Interviewer: What is the target?

Designer: Holo-[acyl-carrier-protein] synthase from Candidatus Desantisbacteria. The site is largely helical, with aromatic residues among lysines, an acidic strand and a basic loop.

Interviewer: The target sequence is MIEGIGIDIVEVKKIRAALRKWGDGFLKKVFTGNEKKYCGSKRFPLLHFAGRFAAKEAIAKALKTGFWRKGLKWTDFEIINNGDGVAEVRVGERQKKRLRGRKVLVSISHCKDYAVANAIIFKK

The starting 90-residue minibinder is GMSEEEKKKKGKEKLKEYIENIETYLEDGEEGQALFTAASFFIKYEDLFPEDFNKKLSKKLKKLLNAEDDEEIVEALKEVLKVMKEELEK

In silico complex, binder last:
Amino acid sequence: MIEGIGIDIVEVKKIRAALRKWGDGFLKKVFTGNEKKYCGSKRFPLLHFAGRFAAKEAIAKALKTGFWRKGLKWTDFEIINNGDGVAEVRVGERQKKRLRGRKVLVSISHCKDYAVANAIIFKK
Amino acid sequence: GMSEEEKKKKGKEKLKEYIENIETYLEDGEEGQALFTAASFFIKYEDLFPEDFNKKLSKKLKKLLNAEDDEEIVEALKEVLKVMKEELEK
Repeated sequence: MIEGIGIDIVEVKKIRAALRKWGDGFLKKVFTGNEKKYCGSKRFPLLHFAGRFAAKEAIAKALKTGFWRKGLKWTDFEIINNGDGVAEVRVGERQKKRLRGRKVLVSISHCKDYAVANAIIFKK
Repeated sequence: GMSEEEKKKKGKEKLKEYIENIETYLEDGEEGQALFTAASFFIKYEDLFPEDFNKKLSKKLKKLLNAEDDEEIVEALKEVLKVMKEELEK
């Protein structure tokens, strides 16, 4: 059963600007250490940062349509690439109980200028 | 191309929407959601506003993003809201 849906699109240049203006404060509030390491290792780090930002926005929207409103931190949802490059979401301990019996599914795409993500909250 | 009049109208609509959302999150004790909403507003809609507003808001957002506990987050969000409300009233 689908309990929530979210979609988000973000301009890569605006993520670049946010990093320039706010630096480490922005990175710490939005991305996990593993996400920063992964994105920083890529040929085009900004595309991957933008994709993860859009994914977290999409997750937040999906949770709102599913009436989840409390205690969200962006680092509670870690975007991980598996062996075939498909994005997966690891749910942190703070949210694990709330999402018991549910999956957070995301799909991310980007081009040079934009990143888009959708998210689905699915109850088994 | 959006005209300057269309930018101003949309800007006021987004200010109203996001101020309300931020205030609601603060009333509910959801400081993290309020923080995200404030940062997302700037990232998505800065092009709708004059440079003087954007510089002022960006400085308050930097303070917000560097806040270390919930009390600091709430105080920084109040400063962000003050800047947004002043722009809405112009």

How are replacements judged?

Designer: Each design is compared with the template, the best so far. All structures and binding effects are computed predictions, not measurements.

Interviewer: Binder L35 touches target K29, K62 touches W22, and L65 lies against W22, G25, F26 and K29. Does L35M+K62V+L65M hurt or help binding?

Designer: It is predicted to hurt greatly. That packing persists, but backbone hydrogen bonds from binder positions 65 and 58 to target K29 and W22 disappear, suggesting the third helix sits less well.

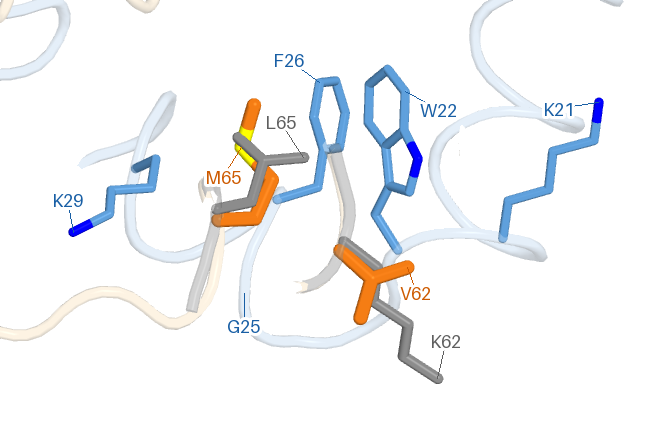
L65M and K62V near target W22, F26 and K29, with old side chains gray, new ones orange and target residues blue. Throughout, dashed lines are the polar contacts of just the one model drawn; a bond that most other predictions lack is treated as absent in the text.

Interviewer: Is L35Q+S40H+K44Y likely to hurt? Besides L35's contact, S40 hydrogen-bonds to target E57, and K44 forms salt bridges with D8 and E57.

Designer: Yes, predicted binding falls sharply. Q35 still meets target K29, H40 merely rests against E57, and Y44 hydrogen-bonds to D8. Losing the polar bonds to E57 may contribute.

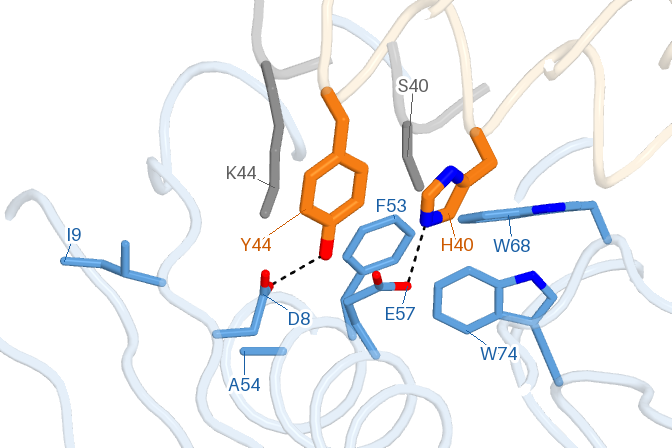
K44Y and S40H near target D8 and E57.

Interviewer: Would S58W be preferred over the template? The serine hydrogen-bonds to target W22 through both backbone and side chain.

Designer: No, the template is expected to bind far better. The design has no reliable placement, perhaps because tryptophan is too bulky beside W22.

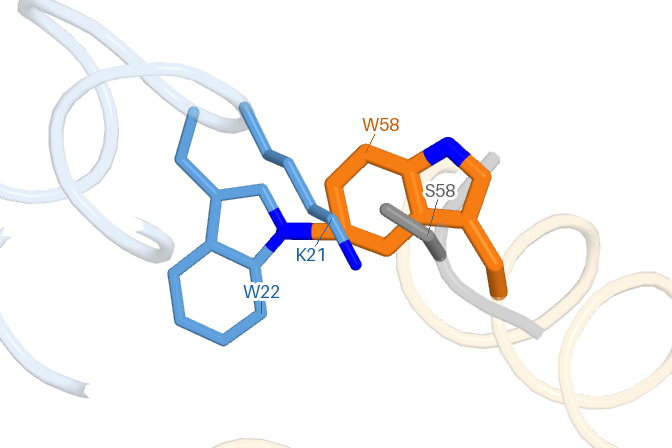
S58W beside target K21 and W22.

Interviewer: Say whether E30Q+K44F+E46K hurts or helps. E30 touches target R69 and K70 and hydrogen-bonds to G71's backbone, K44 pairs with D8 and E57, and E46 grazes K14.

Designer: It hurts severely in the prediction, leaving the binder's position uncertain. Removing acids that face basic target residues could be responsible, but no replacement is isolated.

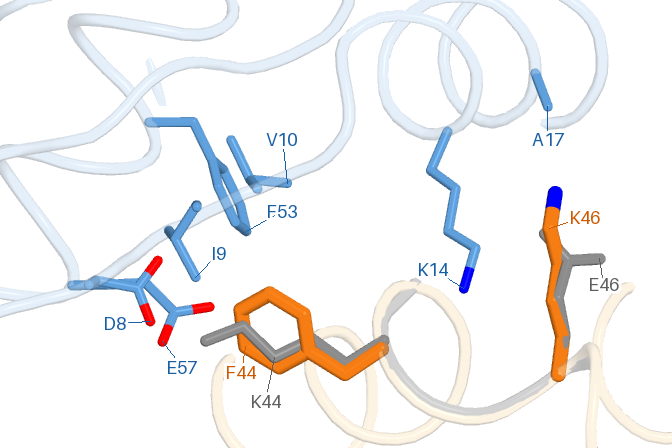
K44F and E46K, overlaid on the template's pose, near target D8, K14 and E57.

Interviewer: Could L35A+F42L+K44R weaken the interaction? L35 meets target K29, F42 rests on K21 and W22, and K44 bridges D8 and E57.

Designer: Yes, predicted binding weakens. R44 keeps the salt bridges, but A35 loses target K29 and L42 retains only W22. The smaller side chains probably cover the site less well.

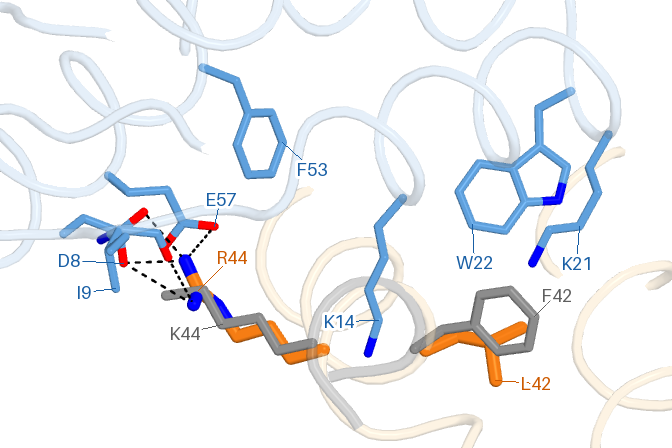
K44R and F42L near target D8, W22 and E57.

Interviewer: Would Y25D+F36T+S58Q engage better than the template? Y25 hydrogen-bonds to target K64, F36 contacts F53, E57 and W74, and S58 bonds to W22.

Designer: No, modelled binding favors the template. D25 loses contact, T36 reaches only target W74, and Q58 touches K21 but loses the side-chain bond to W22. Reduced aromatic packing is one plausible cause.

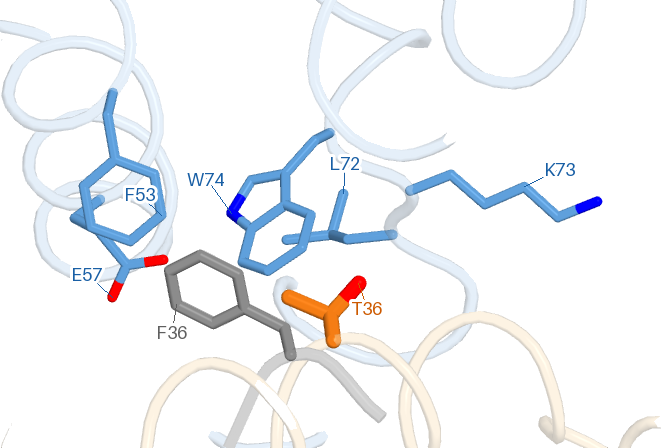
F36T near target F53, E57 and W74.

Interviewer: Does L35W alone, replacing the leucine against target K29, hurt or help?

Designer: It hurts predicted binding badly. Tryptophan reaches target K29, V30 and W74, but binder L65 and A67 lose their backbone bonds to K29, and K44 its bridge to E57. The larger ring may push the surrounding interface out of register.

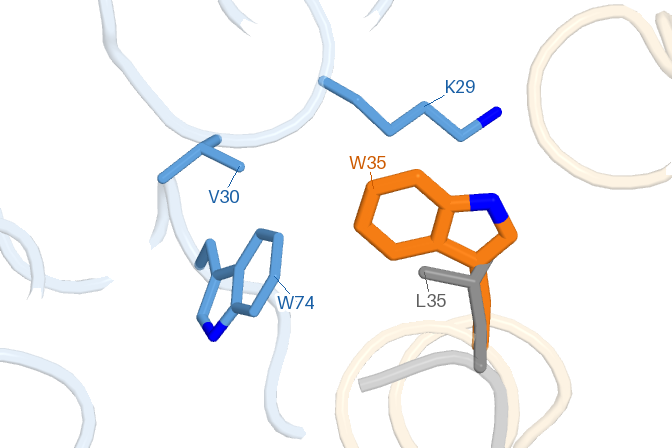
L35W beside target K29, V30 and W74.

Interviewer: Is E30I+F36L+S58I likely to do harm? E30 holds the target's R69 to G71 loop, F36 meets F53, E57 and W74, and S58 bonds to W22.

Designer: Yes, a large loss is predicted, with no dependable binding arrangement. Isoleucine side chains cannot hydrogen-bond and leucine lacks an aromatic face; either could matter.

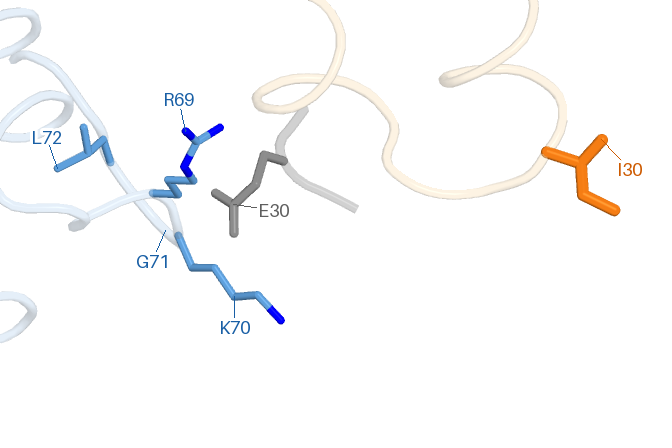
E30I, overlaid on the template's pose, near target R69, K70 and G71.

Interviewer: Would G32H be preferred? The glycine only brushes target L72 and W74.

Designer: Yes, it is predicted to bind better and becomes the template. Histidine lies against target K73, probably supplying packing that glycine cannot, although binder K44 loses its bridge to E57.

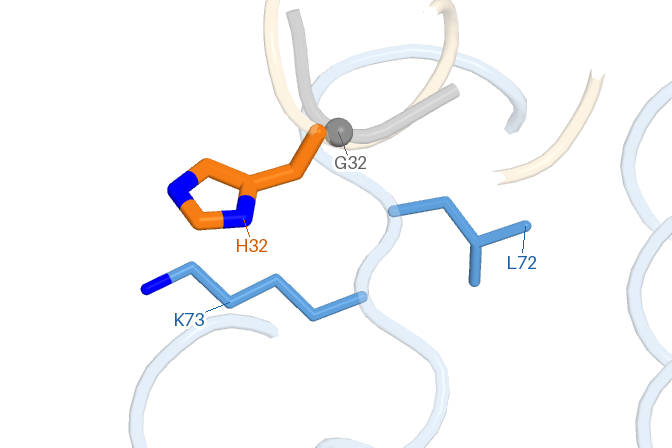
G32H beside target L72 and K73.

Interviewer: Does L26V+K44H+Y45F hurt or help? K44 now pairs with target D8 and sits near K61, while L26 and Y45 make no lasting target contact.

Designer: It helps predicted binding, and all three carry forward. H44 hydrogen-bonds to target D8 and nestles against D8, F53 and E57. A mostly neutral ring may fit there while easing repulsion from K61. V26 and F45 stay off the target but could contribute indirectly.

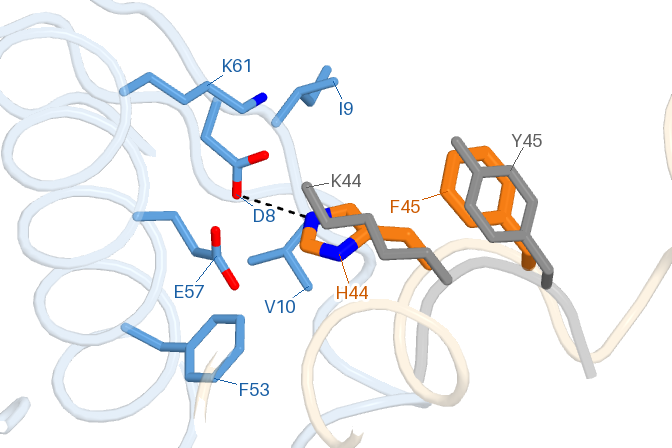
K44H and Y45F with target D8, F53, E57 and K61.

Interviewer: Could E30D+F42N+I43D damage the interaction? E30 contacts target K70 and G71, F42 touches W22, and I43 sits among A18, W22, F26 and F53.

Designer: Yes, the expected damage is severe, and no clear placement emerges. Polar side chains, especially a charged aspartate, probably suit that hydrophobic patch poorly.

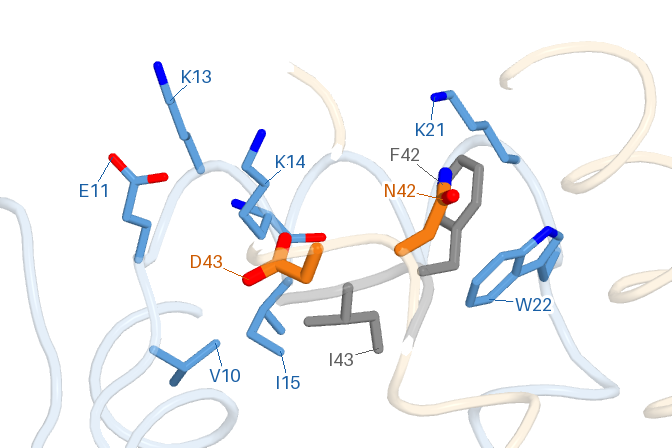
I43D and F42N, overlaid on the template's pose, near target K14, I15 and W22.

Interviewer: Would I43M+L61K+L65Q beat the template? All three original residues contact target W22, and I43 and L65 also touch F26.

Designer: No, the template's modelled binding is far stronger. The design cannot be placed reliably. Trading leucines for polar residues likely disrupts the enclosure of W22, while methionine's own effect is unclear.

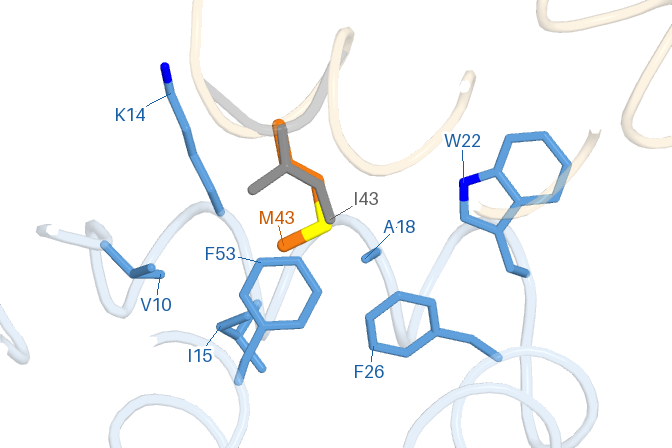
I43M among target A18, W22, F26 and F53.

Interviewer: Say whether I73M+A76N+E87Q hurts or helps. These residues in the binder's fourth helix have no consistent target contact.

Designer: It is predicted to help, and this becomes the template. M73 just skims target K29, while N76 and Q87 remain out of contact. The contacts do not explain the gain.

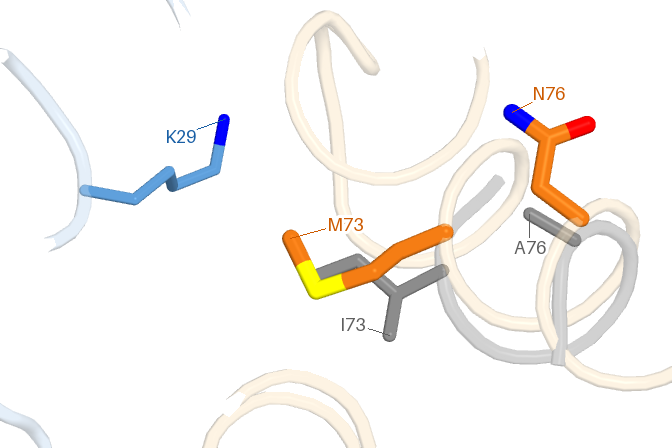
I73M and A76N with target K29.

Interviewer: Is E46I+L65D+N66D likely to hurt? E46 now forms a salt bridge with target K14, L65 covers W22, G25, F26 and K29, and N66 grazes that patch.

Designer: Yes, computed binding drops steeply. I46 and D66 lose contact, and D65 leaves target W22 while keeping its backbone bond to K29. The missing salt bridge and hydrophobic cover may both count.

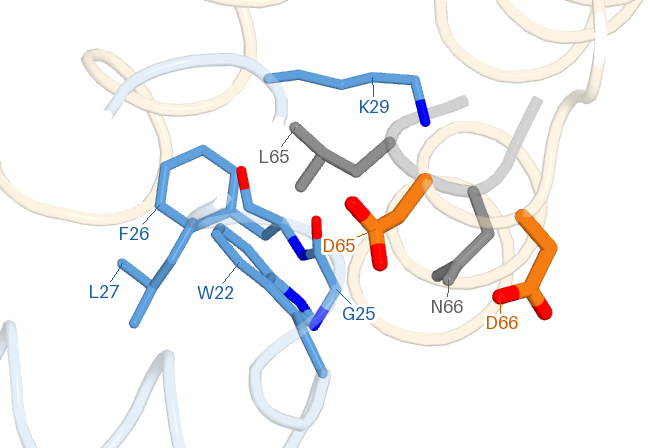
L65D and N66D near target W22, G25, F26 and K29.

Interviewer: Would H32G+F42L+K62R be preferred? H32 rests on target K73, and F42 and K62 on W22.

Designer: No, the template is predicted to bind better. L42 and R62 still touch target W22, but G32 gives up K73. That fits the earlier benefit of histidine, though the other replacements may share responsibility.

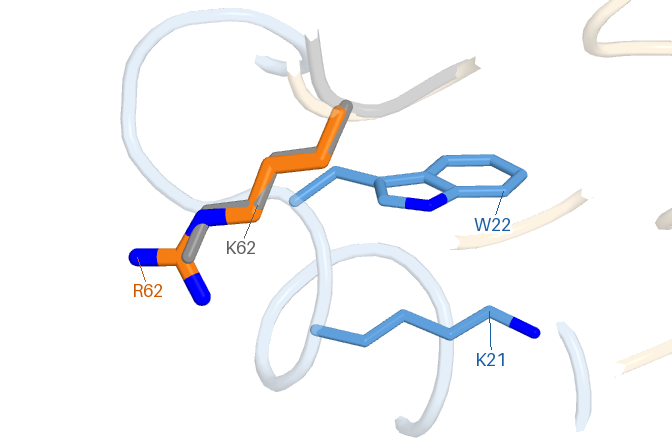
K62R beside target K21 and W22.

Interviewer: Does A39K hurt or help? This alanine in the binder's second helix lightly touches target W22.

Designer: It hurts predicted binding greatly, with no trustworthy placement. There is probably little room for a long, charged side chain there.

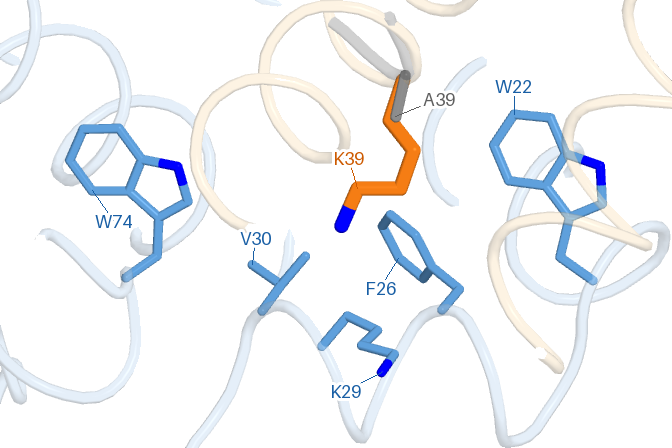
A39K near target W22, F26, K29 and W74.

Interviewer: Which design is best overall?

Designer: The one carrying L26V+G32H+K44H+Y45F+I73M+A76N+E87Q. Its interface is modelled with confidence, and its predicted binding is far better than the starting design's.

Its sequence is GMSEEEKKKKGKEKLKEYIENIETYVEDGEEHQALFTAASFFIHFEDLFPEDFNKKLSKKLKKLLNAEDDEEMVENLKEVLKVMKEQLEK

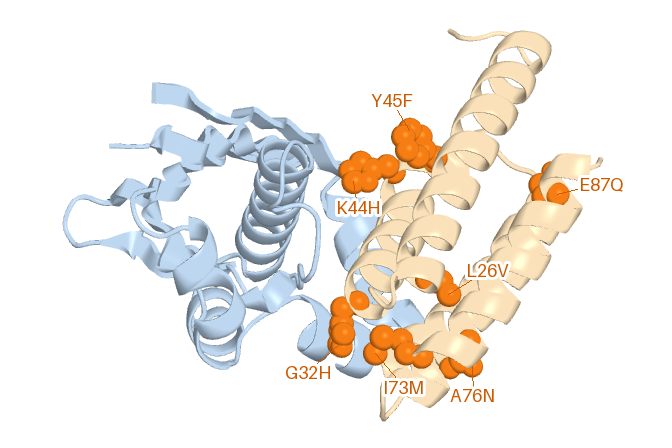
The final complex, with the target pale blue, the binder pale orange and side chains that differ from the start as orange spheres.

Interviewer: What does this target want from a binder?

Designer: The predictions favor hydrophobic cover of target W22 by binder F42, I43, L61 and L65, with I43 also reaching F26 and F53. They favor an aromatic F36 against target W74, and histidines at binder position 32 against K73 and at 44 beside D8, although only H32 is shown to help alone.

Polar anchors complete the modelled interface: binder E30 bonds to target G71, S40 to E57 and S58 to W22, while the acidic E46 and D47 pair with K14. The backbones of binder L65 and A67 hold target K29.

The clearest things to avoid are tryptophan at binder position 35 or 58 and lysine at 39, where the predictions prefer leucine, serine and alanine respectively. Combined replacements also argue against polar residues at 42, 43, 61 and 65.